# Side-chain swaps in a nanobody against a Coemansia RRM domain-containing protein

Target, an RRM domain-containing protein from Coemansia: MNAVRTQALRSAHHSKTITVKHNIDGVTNMSESLALLGHLKKFGTLVSFRFMRDPLTQERTGLAFASYMHFDDVNKAVSSRRQIVSGLQAPFNSIEVANFIESPNSNA

Starting nanobody, numbered sequentially rather than by an antibody scheme: QVQLQESGGGLVQAGGSLRLSCAASGSEFIEVFMGWYRQAPGKEREQVAGIYLFLKPRYADSVKGRFTISRDNDTVYLQMNSLKPEDTAVYYCAARVFKPGNLGDWLTYWGQGTQVTVSS

Folding the sequences together gives this model.
């Protein structure tokens, strides 16, 4: 990774972004998507949210990205890696959240 | 601007192996997806393999167990083993970049393609 890419990874906007791993079978309609968004809004002011979709098929991948207005919102959101979303149905009601920018050796 | 450069295509006998590479350059954003697609004459382009950031690699059923995708920063590789004539196609690299901003959006970039030909 060159210095330019490291600098892009550390941009202020990327540091306010989290990854949201979810079960695609649990988020299949507007009501379920709004439940996920409502859950994420508990941590702070969302600026953006996007499901990651396959570039060719447009199918969901089970990954989404959310950006918050404030860094403190991100810290609250990632304080628990695994979370249960009320309004989604078991067993598809858990998500994993993490900072978009992570240390490569955090578990070493 | 992201530019994708494929390499490693060519002619190989059935049962042989090739390794494709794709290097992304010019990006100021993280590629959240990199993958390989292919298009045979008279057919629609199809996904072969892909790596989404933080997720396990995904493969088309037709290549599982024979092809392996891997990624090293902004370079993605496709190791193709046990090649069959049916694998003959132009192989395209794709990268998807999340552009942060007020709306947050995806930008998708494609390479020019590299020919893979598998003879009987």
């Amino acid at each position: 990774m060159n210095a330019v890419r490291t600098q892009a990874l550390r941009s202020a906007h990327h540091s306010k972004t989290i990854t949201v791993k979810h079960n695609i079978d649990g988020v299949t309609n507007m009501s379920e998507s709004l439940a996920l968004l409502g859950h994420l809004k508990k941590f702070g002011t969302l600026v953006s949210f996007r499901f990651m979709r396959d570039p060719l098929t447009q199918e969901r991948t089970g990954l989404a990205f959310a950006s918050y207005m404030h860094f403190d919102d991100v810290n609250k959101a990632v304080s628990s890696r695994r979370q249960i979303v009320s309004g989604l149905q078991a067993p598809f009601n858990s998500i994993e959240v993490a900072n978009f920018i992570e240390s490569p050796n955090s578990n070493a | 601007q992201v530019q994708l450069q494929e390499s490693g295509g060519g002619l190989v006998q059935a049962g042989g192996s090739l390794r494709l590479s794709c290097a992304a350059s010019g990006s100021e954003f993280i590629e959240v997806f990199m993958g390989w697609y292919r298009q045979a004459p008279g057919k629609e382009r199809e996904q072969v393999a892909g790596i989404y950031l933080f997720l396990k690699p995904r493969y088309a059923d037709s290549v599982k167990g024979r092809f392996t995708i891997s990624r090293d920063n902004d370079t993605v590789y496709l190791q193709m083993n046990s090649l069959k004539p049916e694998d003959t196609a132009v192989y395209y690299c794709a990268a998807r970049v999340f552009k942060p901003g007020n709306l947050g959006d995806w930008l998708t970039y494609w390479g020019q393609g590299t020919q893979v030909t598998v003879s009987s």

Every structure and binding effect described here is computed, not measured.

## Variant 1: F54D

The binder's F54, in CDR2, rests against target T19. With aspartate in its place, predicted affinity for the target increases.

The new residue forms a salt bridge with target K21. The pose shifts, bringing binder F98 onto target F100 and taking binder P100 off target H13 and H14. Pairing with the lysine is probably worth more than the ring's contact with a small, polar threonine. This variant becomes the incumbent, the best design so far and the base for further swaps.

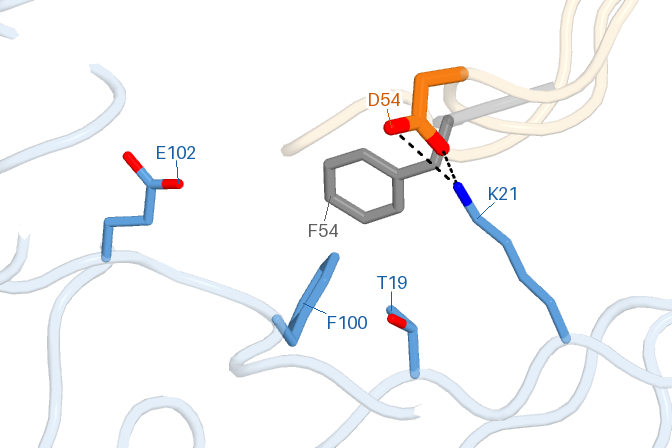
F54D near target T19, K21, F100 and E102, with the old side chain gray, the new one orange and target residues blue. The close-ups each come from a single predicted structure, whose polar contacts are dashed; some don't hold up in repeat predictions, and the text doesn't count them.

## Variant 2: F29H, Y52S and L103W

In CDR1, F29 touches target R5, and in CDR3, L103 touches target H13. Y52, in CDR2, lies against target M52, D54 and T61 and hydrogen-bonds to that aspartate. Under these swaps, interaction with the target is predicted to be strongly disfavoured.

The variant cannot be placed reliably on the target, so there are no new contacts to explain the loss. The incumbent stays.

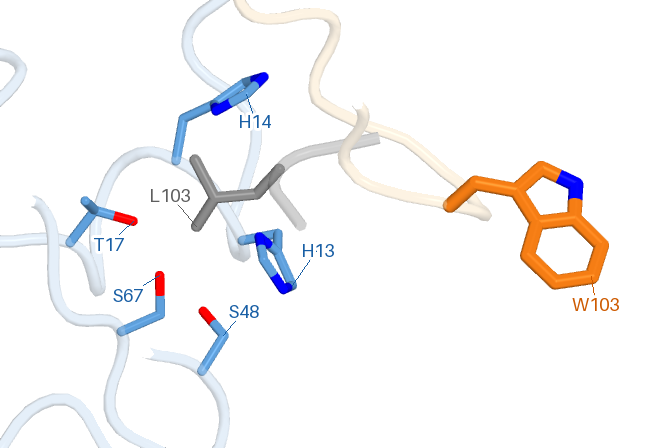
L103W near target H13, H14, T17, S48 and S67, with the variant laid onto the earlier pose.

## Variant 3: R96A and N102I

Both swaps are in CDR3. R96 touches target M52 and P55 and hydrogen-bonds to the backbone of target R53, while N102 has no steady partner. The computed verdict on the pair is that it stabilizes binding.

A96 only grazes target M52, I102 makes a backbone hydrogen bond with target H13, and binder F33 gains contact with M52. Removing a bulky, charged arginine may let this nonpolar patch pack better, but either swap could supply the gain. Both are carried forward.

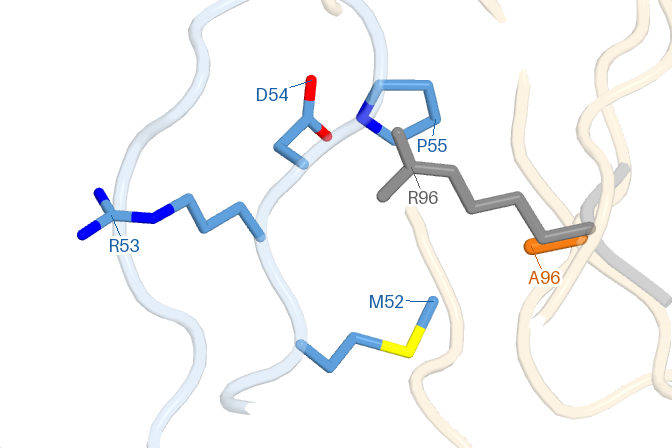
R96A beside target M52, R53, D54 and P55.

## Variant 4: F33I

F33, in CDR1, lies against target M52 and P55. In the prediction, the swap to isoleucine appears to be neutral.

I33 touches the same residues. As the pose shifts, binder L55 reaches target G62 and L63, while binder L53 leaves target T19 and F65. A branched aliphatic side chain seems to cover this patch about as well as a ring. The incumbent keeps F33.

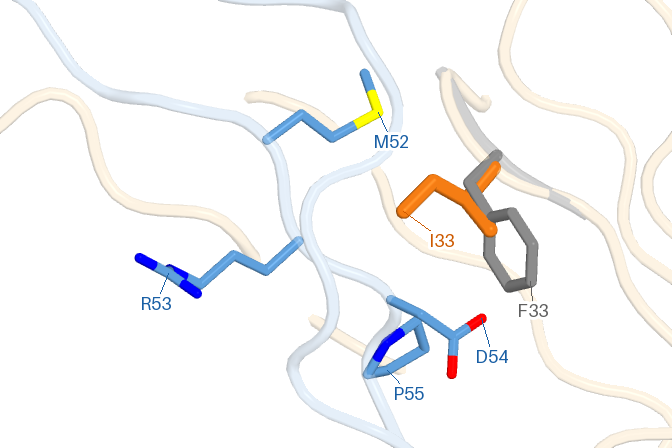
F33I beside target M52, R53, D54 and P55.

## Variant 5: Y52F

Binder Y52 sits among target M52, D54 and T61, hydrogen-bonded to the aspartate. On this prediction, Y52F would make binding weaker.

In a shifted pose, F52 keeps those neighbours and adds target R53 and P55, but the hydrogen bond is gone. Phenylalanine differs from tyrosine only by the hydroxyl, so broader packing apparently cannot repay the loss of a polar partner for the target's carboxylate. Y52 stays.

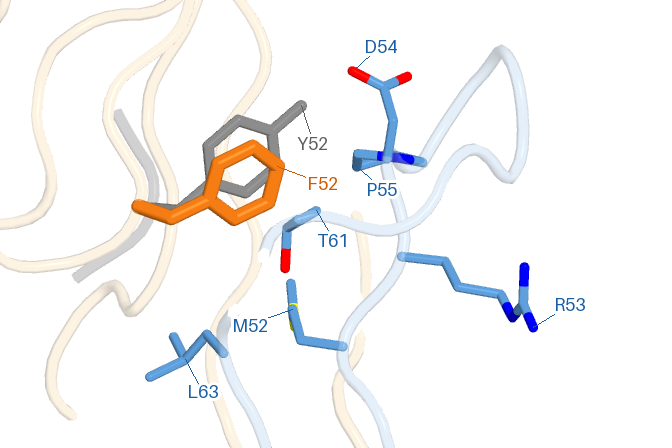
Y52F among target M52, R53, D54, P55, T61 and L63.

## Variant 6: F98L and G104L

In CDR3, F98 contacts target H14, F65 and F100, while G104 just brushes target S48, R50 and S67. The binder bearing both leucines is predicted to perform like the incumbent.

The pose shifts. L98 keeps target H14 and F100 and adds a backbone hydrogen bond with H14, but loses F65. L104 spreads over target S48 to R50 and F65 to S67. A gain at one site may offset a loss at the other, though the pair cannot establish that. Neither swap is kept here.

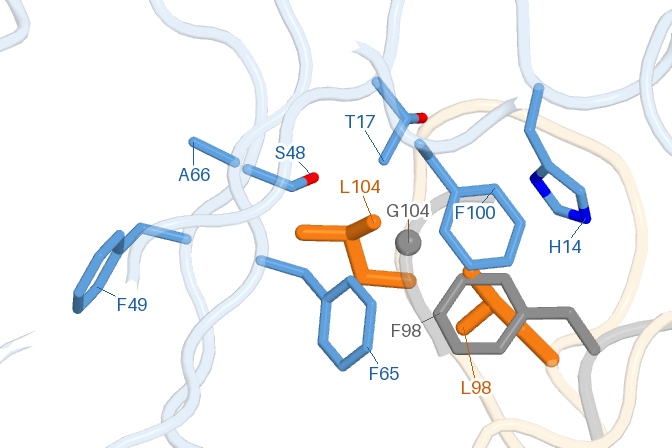
G104L and F98L near target H14, S48, F49, F65, A66 and F100.

## Variant 7: E28D, Y52F and G104L

E28, in CDR1, touches target A8. Binder Y52 hydrogen-bonds to target D54, and binder G104 skims target S48, R50 and S67. This variant's predicted affinity for the target decreases.

D28 makes only glancing contact, while L104 again covers the target's strands, now with a backbone hydrogen bond to R50. F52 lacks the bond to target D54, a likely cause because Y52F alone also fares worse. The incumbent is unchanged.

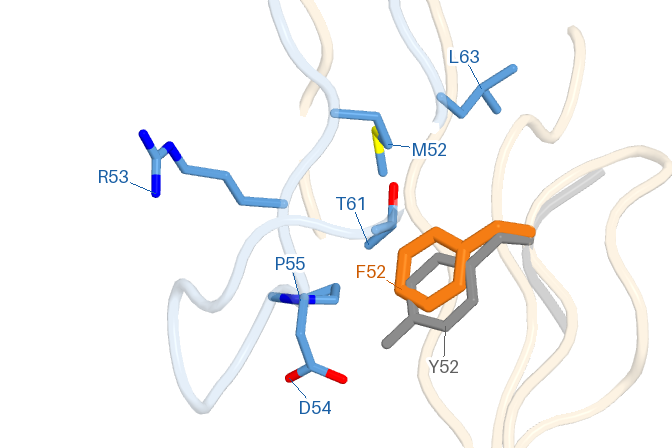
Y52F in the triple variant, near target M52, D54 and T61.

## Variant 8: L53F

L53, in CDR2, rests on the target's strand residues T19, L63 and F65. Under L53F, interaction with the target is expected to be favoured.

F53 retains these partners and also reaches target F100, although binder F33 slips off target M52. The larger ring probably fills this mostly hydrophobic site more fully, with the target's phenylalanines as aromatic neighbours. L53F joins the incumbent.

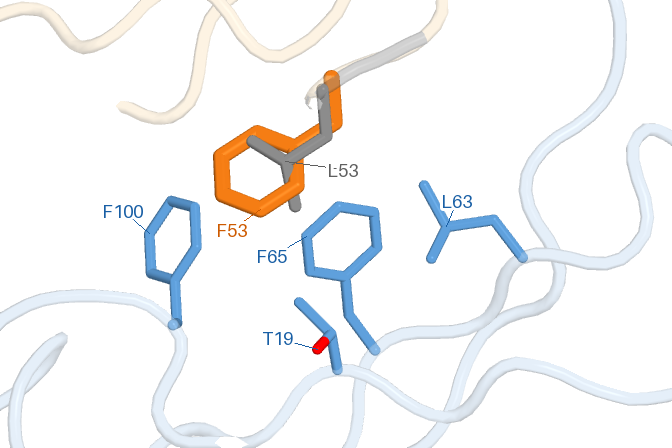
L53F among target T19, L63, F65 and F100.

## Variant 9: F33P, D54W and L55P

Binder F33 touches target P55. In CDR2, D54 forms the salt bridge with target K21, and L55 touches target K21 and T61. The computed verdict is that these swaps strongly destabilize binding.

In an altered pose, P33 meets target M52 and L63, W54 lies across target K21 to N23, G62 and E96, and binder P55 meets N23. Binder E31 takes over the salt bridge, but binder V32 leaves target M52 and F65. The prolines may distort the loops, or the tryptophan may displace them. None is kept.

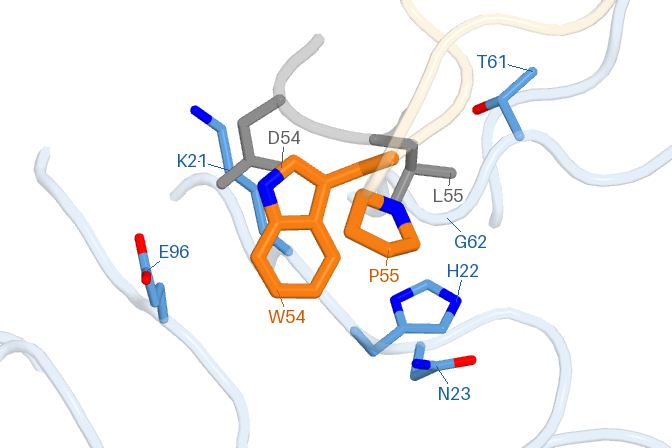
D54W and L55P near target K21, H22, N23, T61, G62 and E96, with the old binder laid onto the new pose.

## Variant 10: Y52I, L103V and G104E

Binder Y52 hydrogen-bonds to target D54, L103 touches target H13, and G104 has a backbone hydrogen bond with target S48. In the model, the swaps appear to compromise binding severely.

I52 meets target M52, T61 and L63 but not the aspartate, and V103 has no lasting contact. E104 gains a salt bridge with target R50, while binder D54 loses its own with target K21. The new charge pair seems too little to cover these losses, and the incumbent stands.

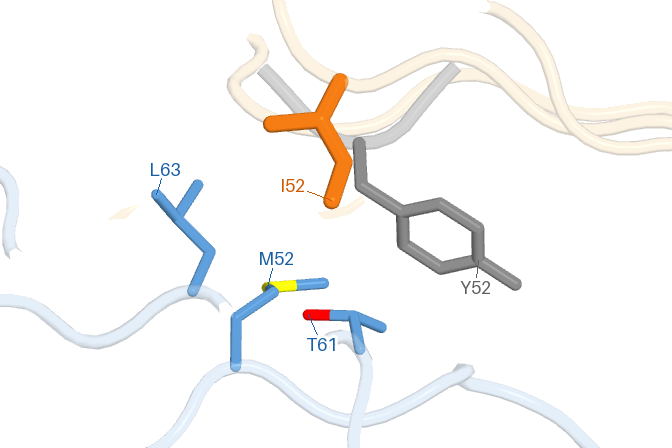
Y52I near target M52, T61 and L63, with the old binder laid onto the new pose.

## Variant 11: Y52N, R58Y and F98T

In CDR2, Y52 hydrogen-bonds to target D54, and R58 to the backbone of target T61. Binder F98 touches target H14, F65 and F100. On this prediction, the swaps would make binding much weaker.

N52, Y58 and T98 hydrogen-bond to target T61, D54 and H14, respectively. However, position 52 loses target M52 and position 98 loses target F65. Small polar groups probably cannot replace the nonpolar surface that the rings bury. The variant is set aside.

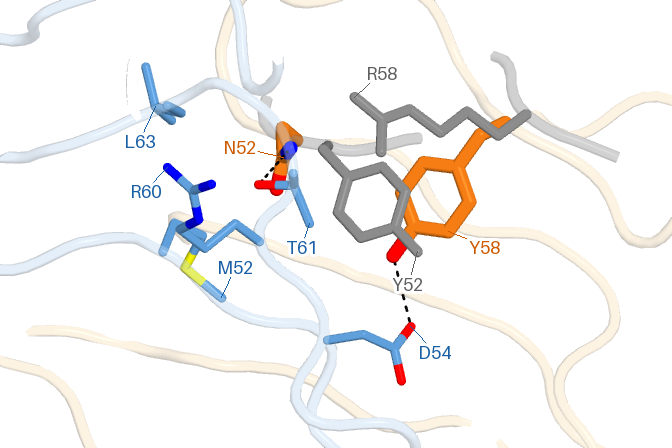
Y52N and R58Y near target M52, D54, R60, T61 and L63.

## Variant 12: F53Q and F98W

Binder F53 and F98 share target F65 and F100, and F53 also touches target T19 and L63. The binder bearing these swaps is predicted to underperform the incumbent by a wide margin.

Q53 keeps only target L63, while W98 holds both target phenylalanines and trades H14 for T17. Polar glutamine in a hydrophobic site is a plausible cause, though the bulk of tryptophan may contribute. The incumbent retains both residues.

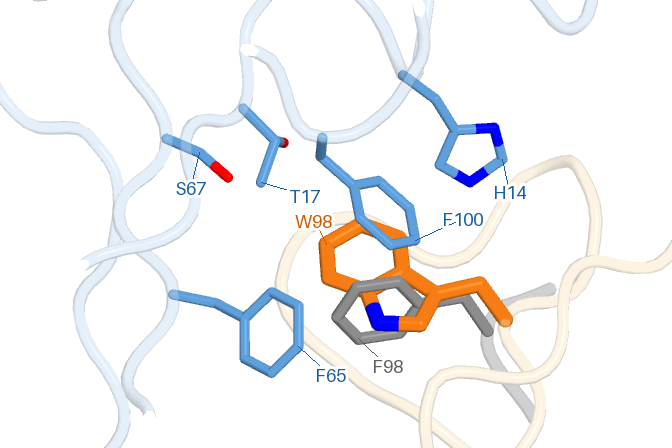
F98W near target H14, T17, F65, S67 and F100.

## Variant 13: Y52F

This swap is now made beside binder F53, with Y52 still touching target M52 and T61 and hydrogen-bonding to target D54. The variant's predicted affinity decreases sharply.

F52 again gains target R53 and P55 and loses the hydrogen bond. Binder F53 also leaves target L63, and binder I30 leaves target H14. A penalty in both backgrounds supports the inference that the hydroxyl matters. Y52 is retained.

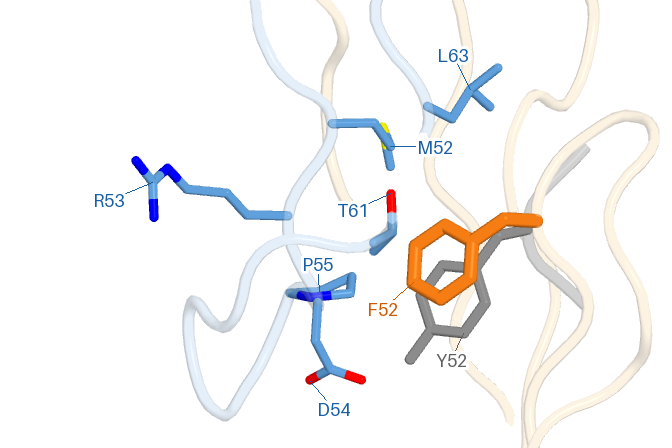
Y52F beside target M52, R53, D54, P55, T61 and L63.

## Variant 14: W106L

W106, in CDR3, spans target R50, F51, M52 and F65. Under W106L, the modelled interaction is heavily disfavoured.

L106 reaches only target M52 and F65. Leucine remains hydrophobic but probably lacks the breadth to cover this patch, and it has no flat aromatic face to offer an arginine. W106 stays.

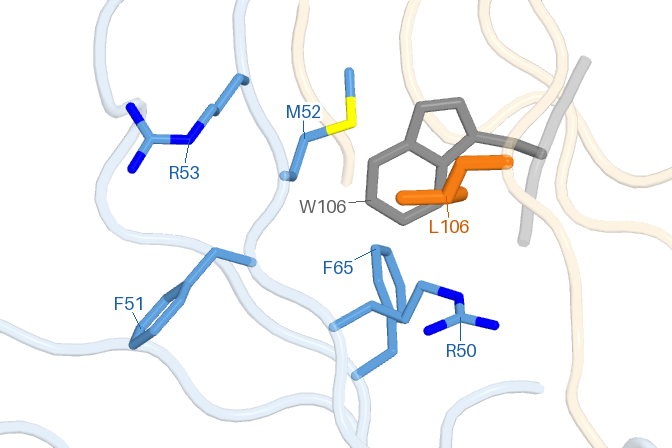
W106L near target R50, F51, M52, R53 and F65.

## Variant 15: I30S, L103G and G104L

I30, in CDR1, touches target H14 and F100. In CDR3, L103 touches target H13, and G104 has a backbone hydrogen bond with target S48. The computed verdict is that the combination stabilizes binding.

S30 and G103 hardly meet the target, but L104 covers target S48, F49, F65 and A66. The pose shifts, and binder F29 settles against target L9, H13 and H14. G104L brings no net gain in its earlier combinations, so the smaller residues may give the loops room to use it. No swap can be credited alone, and all three are carried forward.

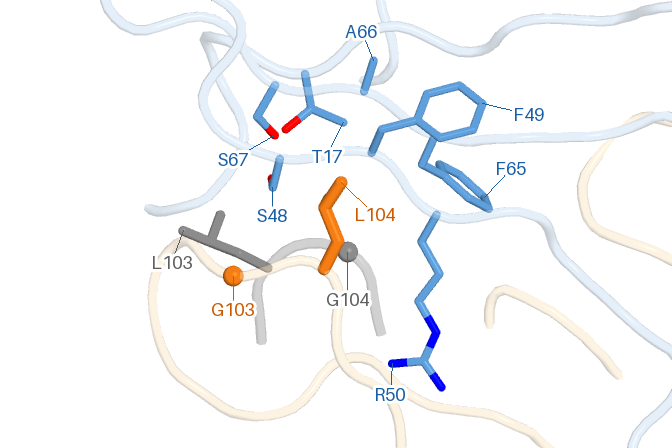
G104L and L103G near target S48, F49, R50, F65 and A66.

## Variant 16: E31G, F33V and L55I

In CDR1, E31 has no steady partner and F33 touches target P55. Binder L55 lies against target K21, T61 and L63. As computed, these swaps appear to compromise binding badly.

G31 remains out of contact, V33 touches target M52 and P55, and I55 keeps only target L63. The pose shifts, pulling binder F29 from target L9, H13 and H14. A looser CDR1 or poorer packing at position 55 could be responsible. The incumbent holds.

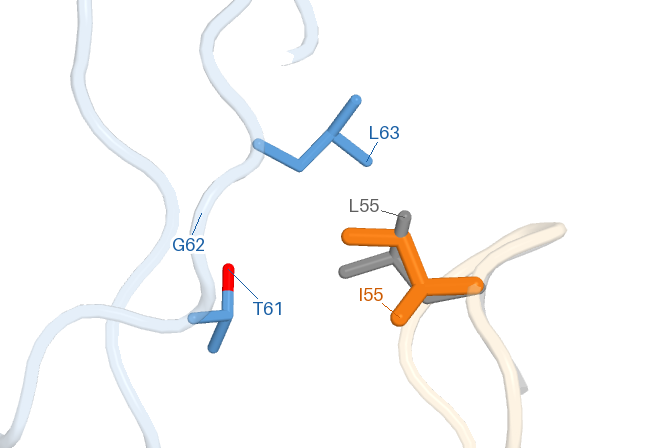
L55I near target T61, G62 and L63, with the old binder laid onto the new pose.

## Variant 17: F98L and W106L

Binder F98 touches target H14, F65 and F100, and binder W106 touches target R50, M52 and F65. On this prediction, the paired leucines would make binding far weaker.

L98 keeps its partners, but L106 holds only target M52. In the shifted pose, binder F29 loses target L9 and H14. W106L is the likelier cause, given its large penalty alone. Neither swap is adopted.

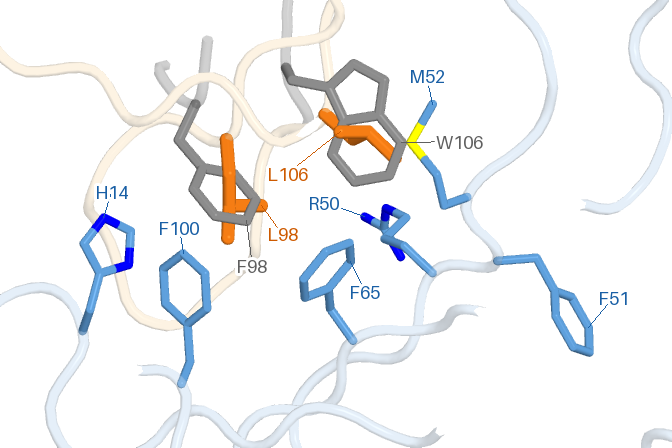
F98L and W106L near target H14, R50, F51, M52, F65 and F100.

## The resulting design

The best design overall is variant 15, which carries I30S, L53F, F54D, R96A, N102I, L103G and G104L. It is predicted to bind far better than the starting nanobody, and its interface is modelled with confidence.

Final sequence: QVQLQESGGGLVQAGGSLRLSCAASGSEFSEVFMGWYRQAPGKEREQVAGIYFDLKPRYADSVKGRFTISRDNDTVYLQMNSLKPEDTAVYYCAAAVFKPGIGLDWLTYWGQGTQVTVSS

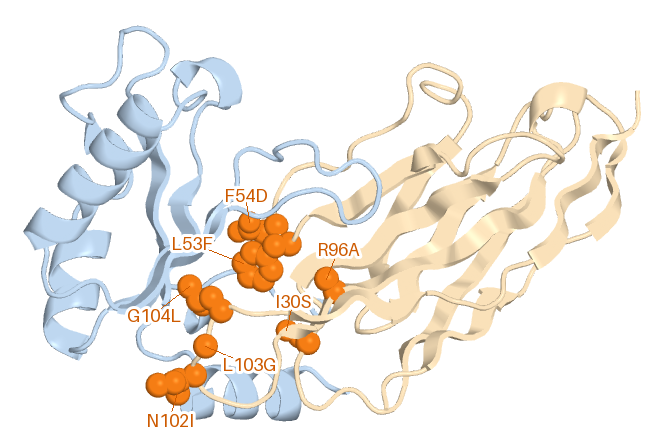
The final complex, with the target pale blue, the binder pale orange and side chains that differ from the start as orange spheres.

## What this target wants from a binder

The predictions favour broad hydrophobic cover of target M52, L63, F65 and F100, supplied by binder V32, F53, F98 and W106. Single swaps support phenylalanine over leucine at binder position 53 and tryptophan over leucine at 106, while position 33 accepts phenylalanine or isoleucine. Binder L104 and F29 extend the cover in a design with small residues at 30 and 103. That arrangement is supported only as a group, as is A96 with I102.

They also favour specific polar partners: a tyrosine at binder position 52 to hydrogen-bond with target D54, and an aspartate at binder position 54 to pair with target K21. In the final model, binder Y37 and Q47 also hydrogen-bond to target D54, and binder D105 pairs with target R50, though no swap tests them.

The predictions argue most clearly against removing the hydroxyl of binder Y52 or shrinking W106. Combined swaps also caution against prolines at binder positions 33 and 55 and smaller polar residues at 53 and 98. Added contacts look most promising where they leave the aromatic core and its polar anchors intact.